# Shaping an antibody interface against an MGMT family protein

The target, an MGMT family protein from candidate phyla bacteria: MQNEPSALKKFAPDVFEYLTTIPKGKVTTYGQIARDLFLSTPRLVGKILHQNPDSSQFPCHRVVFSDGRLAPGYAFGGAKVQEQKLRAEGVIFKKNKVDLSKCLF

The starting antibody Fv: VH: QVELVQSGAEVKKPGESLKISCKGSGYSFTNSAIGWVRQAPGKGLEWMGEIDVSFGDTEYSPSFQGQVTISADKSISTAYLQWSSLKASDTAMYYCARPSSDHMGLEYWGQGTLVTVSS VL: DIALTQPASVSGSPGQSITISCTGTSSDDDALNDVSWYQQHPGKAPKLMIYEVSTRPSGVSNRFSGSKSGNTASLTISGLQAEDEADYYCSSYIFGEFRDVFGGGTKLTVL

Structure prediction before any mutation:
Amino acid sequence: MQNEPSALKKFAPDVFEYLTTIPKGKVTTYGQIARDLFLSTPRLVGKILHQNPDSSQFPCHRVVFSDGRLAPGYAFGGAKVQEQKLRAEGVIFKKNKVDLSKCLF
Amino acid sequence: QVELVQSGAEVKKPGESLKISCKGSGYSFTNSAIGWVRQAPGKGLEWMGEIDVSFGDTEYSPSFQGQVTISADKSISTAYLQWSSLKASDTAMYYCARPSSDHMGLEYWGQGTLVTVSS
Amino acid sequence: DIALTQPASVSGSPGQSITISCTGTSSDDDALNDVSWYQQHPGKAPKLMIYEVSTRPSGVSNRFSGSKSGNTASLTISGLQAEDEADYYCSSYIFGEFRDVFGGGTKLTVL
Repeated sequence: MQNEPSALKKFAPDVFEYLTTIPKGKVTTYGQIARDLFLSTPRLVGKILHQNPDSSQFPCHRVVFSDGRLAPGYAFGGAKVQEQKLRAEGVIFKKNKVDLSKCLF
Repeated sequence: QVELVQSGAEVKKPGESLKISCKGSGYSFTNSAIGWVRQAPGKGLEWMGEIDVSFGDTEYSPSFQGQVTISADKSISTAYLQWSSLKASDTAMYYCARPSSDHMGLEYWGQGTLVTVSS
Repeated sequence: DIALTQPASVSGSPGQSITISCTGTSSDDDALNDVSWYQQHPGKAPKLMIYEVSTRPSGVSNRFSGSKSGNTASLTISGLQAEDEADYYCSSYIFGEFRDVFGGGTKLTVL
């Protein structure tokens, strides 16, 4: 039996640091974070973001689905709050999705 | 190509133990997760749980927490589903499935392992 | 309790469009946040047809489309063909609980 640390505990610092690099007005996706950090699946990114201790320090609201849809399970108030934060930062929407052609980091 | 090959059908009696397997090829098995899905005869799909193969982290459906053990051996690219004591109600088809590296859907599926538990 | 409800069966004639619904429970914050649809022919493993509510994987016919309105996701199959006769399952990945939930399944009959 292997005695390795939890993937969540091992990669959480890297994901939160990654969030700090996303500027206002830009977003990324769960899949892009997983690819850039060589993680096994965007499911792991979602688990890590759900444990965000401080949304003002670690802007998890800037993470959306691959088609620009917002996260209904956004931990700090759901998709409506996430939308409000993104619009206040100048993120452009096309219908009910973030316009990734203009706002993808 | 990505392929998940499961162990063969099993016929067991109540109270027996069982460990079935799912061997992955055509991708980096250790940089992936493997989920298990149950389908009782004539019934729908039920998600049982998943494992991150490299780190051994598991998630279980509340319905299956404590009922089965999900494990992996990354050295032979294999995930396992295990019972310590089978019940007749464990009779079902069991699929392994790999979630995508890019989205949350279960993109690749094994062929299934039929487990029959009868007196 | 998070559950996804589908009709037990639907039917249609060749060339028609049909829609299969998938409704989450009203007590559930995350029931339909990331909906996928699977097709299962008899004796076969499920095949992913739609992910992220409306996106088709490579190789899936554009006759299959997905949508969501309120607490109901829908799979629409246009130009119905005999080979579409199968069982269809919706699923959702529940972020707050980090698990998948499947609907009960819908048998599609092509008359």

The site centers on a target helix carrying P42, R43 and K47, with Y30 nearby. It is flanked by S6 through F11, facing VH, and a loop from F65 to G73, facing VL. Antibody residues are marked VH or VL, unmarked residues belong to the target, and numbering is sequential along each chain. All structures and binding effects are computed from a prediction model's view of the interface, not measured.

## The central helix and its flanks

The first variant pairs VL F98R with VL D100Y. The original phenylalanine rests against K47 and H50, and the aspartate forms a salt bridge with R43. Computed binding goes down sharply, and the antibody cannot be placed reliably. Removing an acid while adding a positive charge probably suits this basic patch poorly.

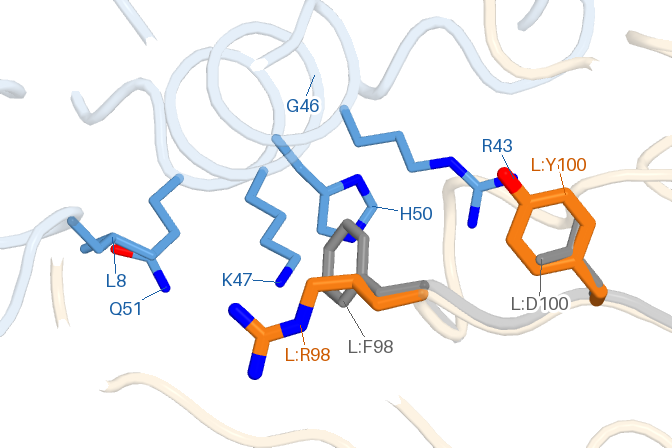
VL F98R and VL D100Y are overlaid on the earlier pose near target R43, K47 and H50, with old side chains gray, new ones orange and target residues blue. These views use one predicted model apiece and draw its polar contacts as dashes; a bond that most other predictions lack is treated as absent in the text.

Next come VH N31Q and VH S32G. The asparagine hydrogen-bonds to the backbone of S40, which the serine only grazes. Predicted binding is essentially unchanged, so neither is kept. The glutamine makes no lasting contact, suggesting that the hydrogen bond is dispensable.

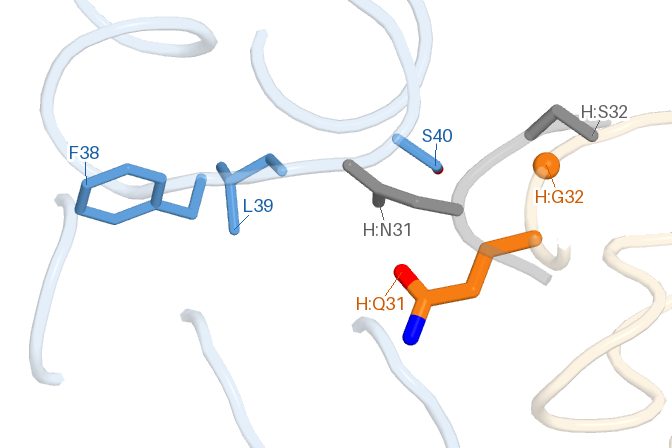
VH N31Q and VH S32G beside target F38, L39 and S40.

VH S54N, VH D57L and VL D100M arrive together. The serine has no stable partner, VH D57 hydrogen-bonds to S6 and the A7 backbone, and VL D100 pairs with R43. This variant underperforms badly in silico. No dependable binding mode emerges, plausibly because hydrophobic side chains cannot replace the aspartates' polar bonds.

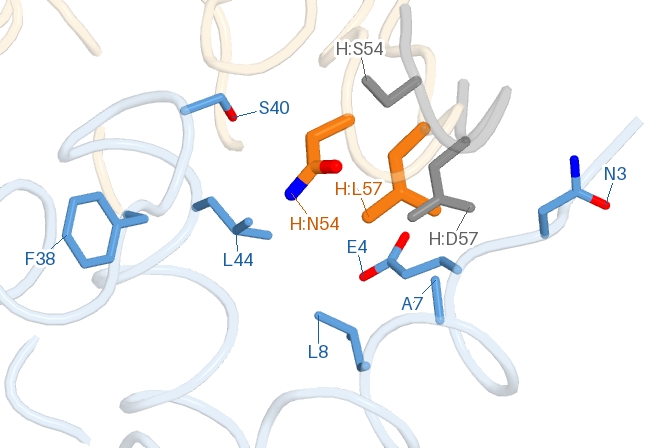
VH D57L and VH S54N near target A7, L8 and S40.

Another variant combines VH E59Y, VL E52Q and VL G96S. VH E59 forms a salt bridge with K47, VL E52 contacts F65, S66 and R69, and VL G96 brushes H50. The set is computed to be unfavorable. The tyrosine still lies against K47 without pairing charges, while the glutamine keeps F65 and S66 but loses the backbone bond to R69. Either loss could outweigh relief from repulsion between VL E52 and D67.

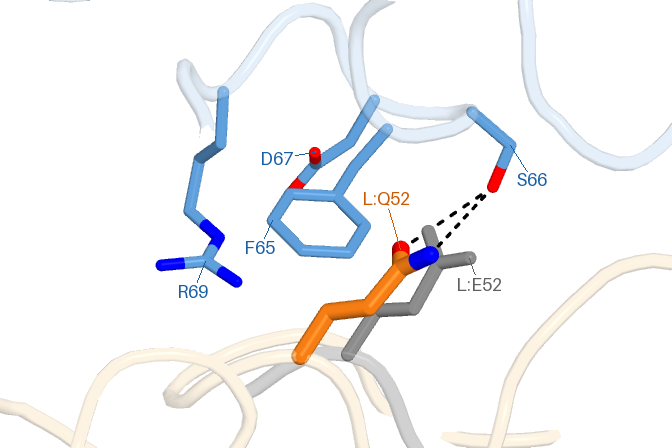
VL E52Q with target F65, S66, D67 and R69.

VH M104E replaces a methionine that nestles among Y30, P42 and R43 and bonds to R43 through its backbone. It is predicted to weaken binding greatly, leaving the pose uncertain. Even beside an arginine, this spot appears to need nonpolar packing, as burying a carboxylate means stripping away its water. The starting design remains the best so far.

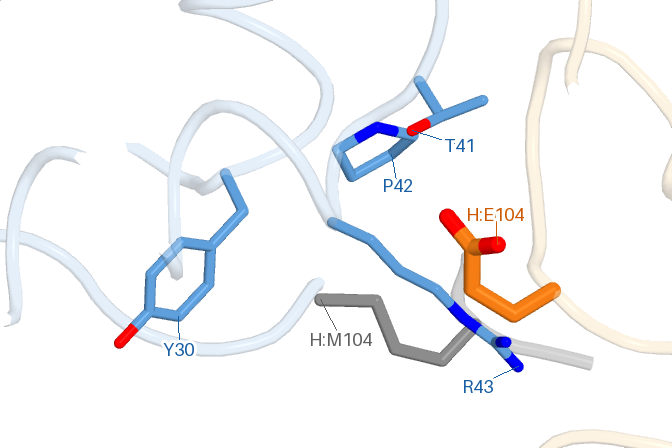
VH M104E among target Y30, P42 and R43.

## Around target P42, K47 and P72

VH S101R is tried with VL F98N. The serine sits loosely by A34, S40 and P42, while the phenylalanine meets K47 and H50. The pair outperforms the start in silico and is carried forward. The arginine adds light contacts with G31 and L39, the asparagine retains K47, and VH F55 picks up S6. Longer reach or a more polar neighbor for K47 may help, but their contributions cannot be separated.

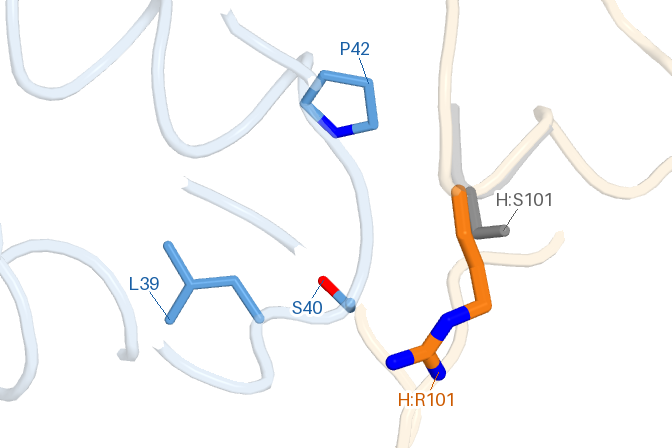
VH S101R near target L39, S40 and P42.

VH T30K alters a residue with no persistent target contact. Computed binding holds level, and the threonine stays. The lysine also finds no partner, and VH N31 loses its bond to S40 at no apparent cost.

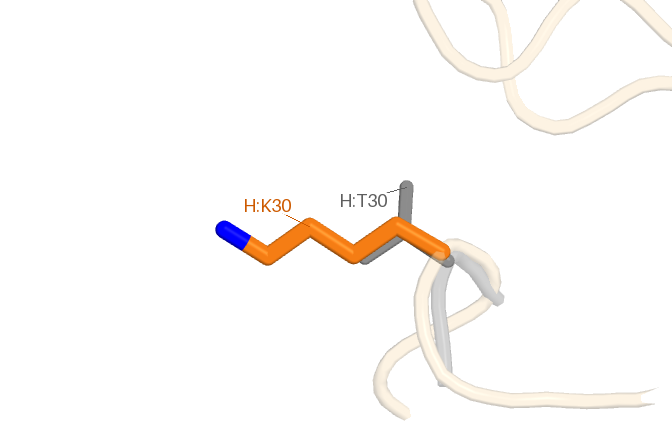
VH T30K, with no target residue close enough to draw.

VH E50R reverses a charge that pairs with both R43 and K47. The result is expected to be a far weaker binder. It has no trustworthy pose, most likely because attraction to two basic residues becomes repulsion.

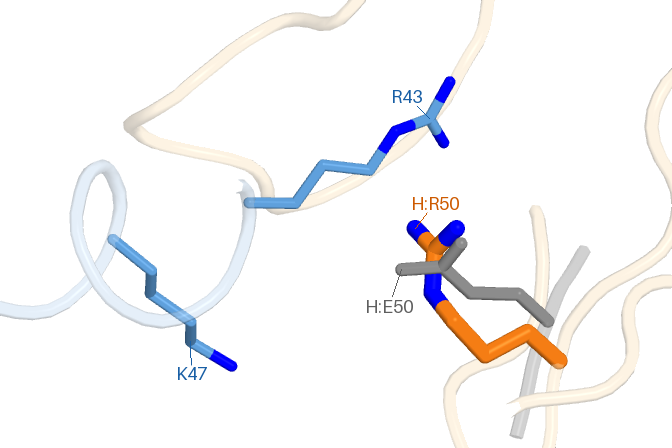
VH E50R with target R43 and K47.

VL D29L replaces an aspartate lying against P72. It makes little difference in silico and is set aside. The leucine does not hold that contact, which seems peripheral, while VH R101 gains a bond to the L39 backbone.

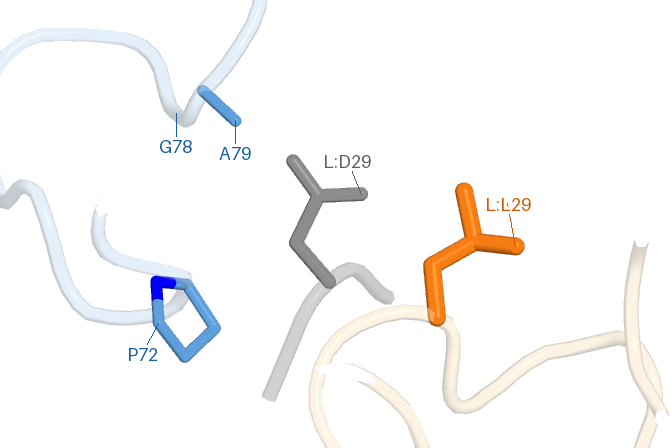
VL D29L near target P72, G78 and A79.

## The CDR3 loops

VH S100R, VH R101K and VL G96A change three lightly engaged residues: the serine by T41 and P42, the arginine by residues including L39 and P42, and the glycine by H50. Together they are computed to be strongly unfavorable. Their own contacts hardly change, though VH P99 loses its packing against R43. An altered loop shape is possible, but the contacts do not explain so large a drop.

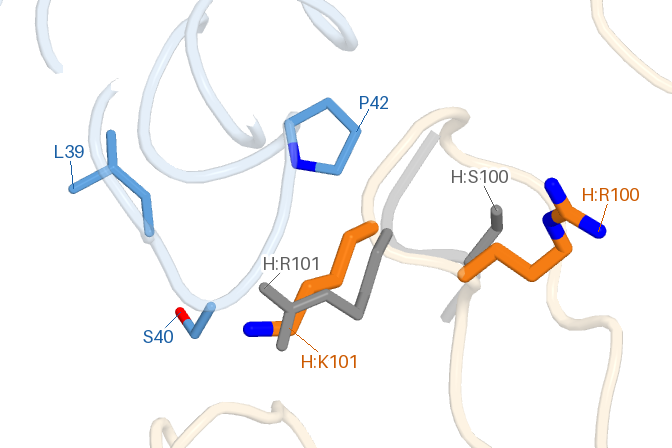
VH R101K and VH S100R near target L39, S40 and P42.

VL F95L trims a ring that presses against Y30, G46 and F65. Computed binding goes up, making this the best design so far. The leucine only skims those residues, but VH M104 now reaches F65 and VH R101 bonds to the L39 backbone, while VH N31 loses its S40 bond. A smaller side chain may let neighboring loops settle more comfortably.

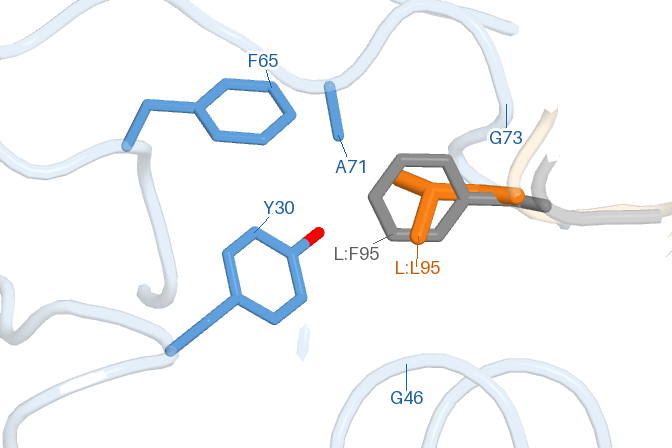
VL F95L among target Y30, G46 and F65.

## The CDR2 loops and their neighbors

VL T55H changes a threonine that has no regular target partner. The effect is computed to be neutral, and the substitution is not retained. The histidine reaches D67 and VH N31 regains its S40 bond, apparently adding little.

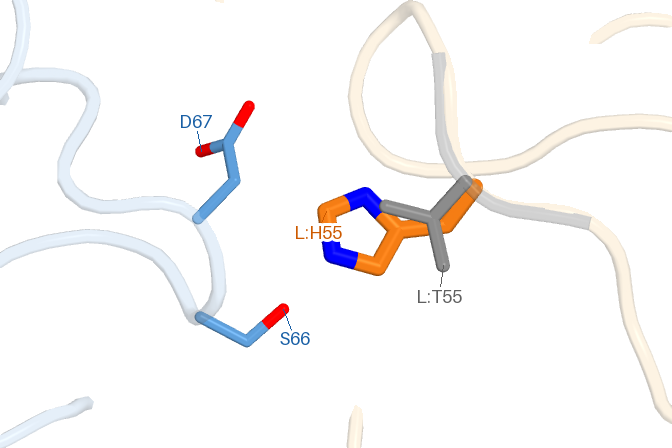
VL T55H beside target S66 and D67.

VH E50Y and VH F55W replace the acid bridging R43 and K47 and the ring covering S6, A7, K10 and F11. This variant underperforms the best design so far in silico. The tryptophan keeps all of those contacts except S6, whereas the tyrosine scarcely reaches T41 and R43. The missing salt bridges are the likelier cause.

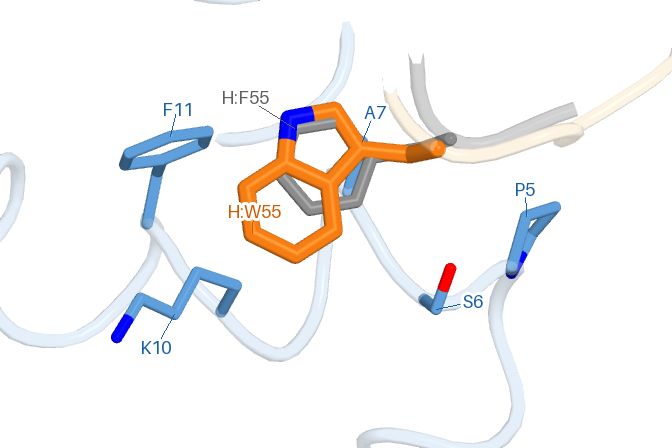
VH F55W near target A7, K10 and F11.

VH D102S, VL D34W and VL T55H are then combined. Beforehand, VH D102 forms a salt bridge with R35, VL D34 meets F65, and VL T55 is unengaged. The combination is predicted to strengthen binding, and all three are kept. The serine gives up the salt bridge, the tryptophan spans Y30 and F65, and the histidine hydrogen-bonds to S66. VL L95 also settles against G46 and H50. Added aromatic packing is a plausible reason, although only the histidine has been tested alone, without clear effect.

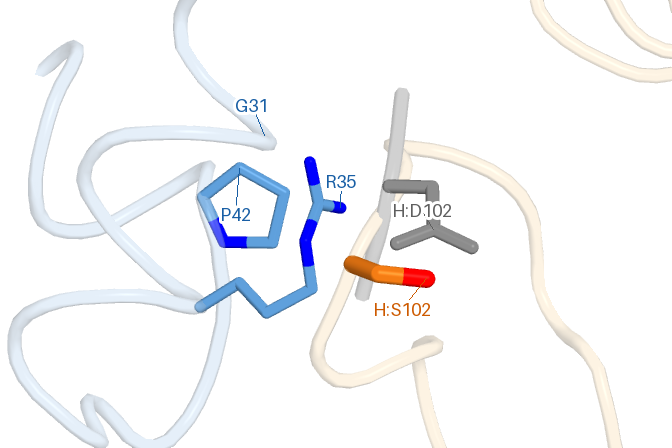
VH D102S near target G31, R35 and P42.

VH H103N swaps a histidine at the fringe of P42. Computed binding barely moves, so the histidine remains. The asparagine is similarly loose beside T41 and P42, suggesting that neither side chain contributes much.

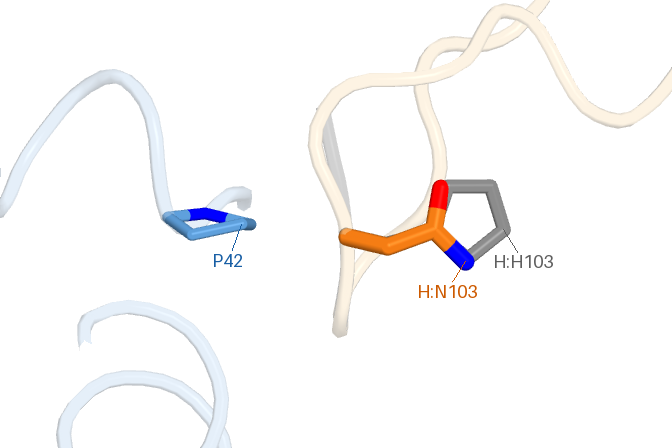
VH H103N beside target P42.

VH F55M comes with VL N98Q. The phenylalanine covers S6, A7, K10 and F11, and the asparagine leans on K47. The variant is expected to bind about equally well and is not adopted. The methionine contacts A7, L8, F11 and L44, while the glutamine hydrogen-bonds to K47. Nearby contacts both form and break, perhaps balancing out.

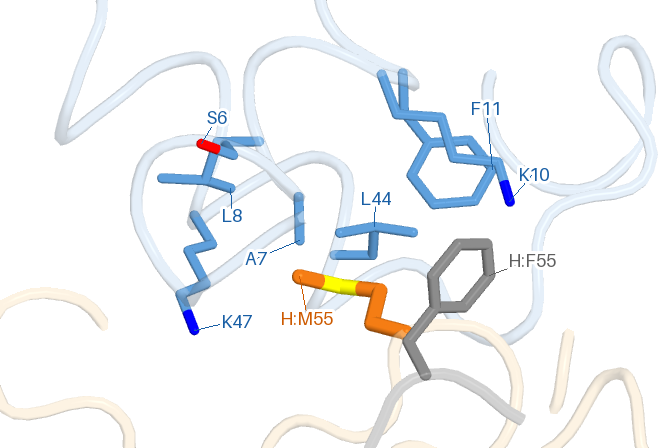
VH F55M among target A7, L8, F11 and L44.

## The interface as a whole

The best design overall carries VH S101R, VH D102S, VL D34W, VL T55H, VL F95L and VL F98N. Its interface is confidently modelled, and it far outperforms the start in silico.

Its sequence: VH: QVELVQSGAEVKKPGESLKISCKGSGYSFTNSAIGWVRQAPGKGLEWMGEIDVSFGDTEYSPSFQGQVTISADKSISTAYLQWSSLKASDTAMYYCARPSRSHMGLEYWGQGTLVTVSS VL: DIALTQPASVSGSPGQSITISCTGTSSDDDALNWVSWYQQHPGKAPKLMIYEVSHRPSGVSNRFSGSKSGNTASLTISGLQAEDEADYYCSSYILGENRDVFGGGTKLTVL

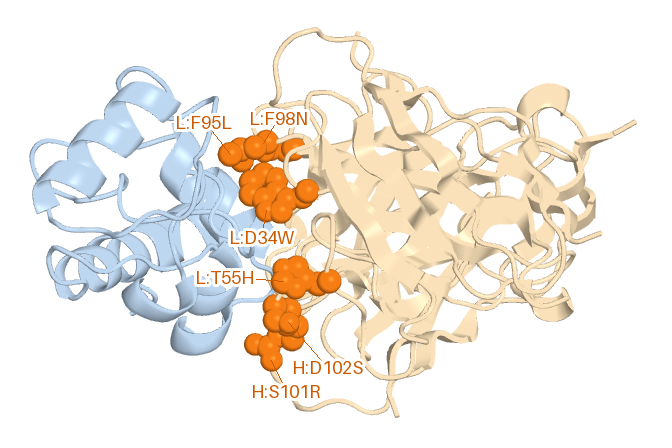
The final complex, with the target pale blue, the binder pale orange and side chains that differ from the start as orange spheres.

The predictions favor acids facing R43 and K47, supplied by VH E50, VH E59 and VL D100. The evidence is clearest for VH E50, since the other two change only in combinations. Beside these charges, the predictions favor the nonpolar VH M104 against Y30 and P42.

On the flanks, the preferred design has leucine rather than phenylalanine at VL 95 and a hydrophobic residue at VH 55, where methionine also appears tolerated. Other preferences are supported only as groups: VH R101 near the L39 backbone with a polar VL N98 by K47, and an aromatic VL W34 across Y30 and F65 with VL H55 and VH S102.

The main things to avoid are positive charge opposite R43 and K47, loss of the acids that pair with them, and an acid in place of VH M104. The salt bridge to R35, by contrast, can be surrendered in a design with stronger predicted binding.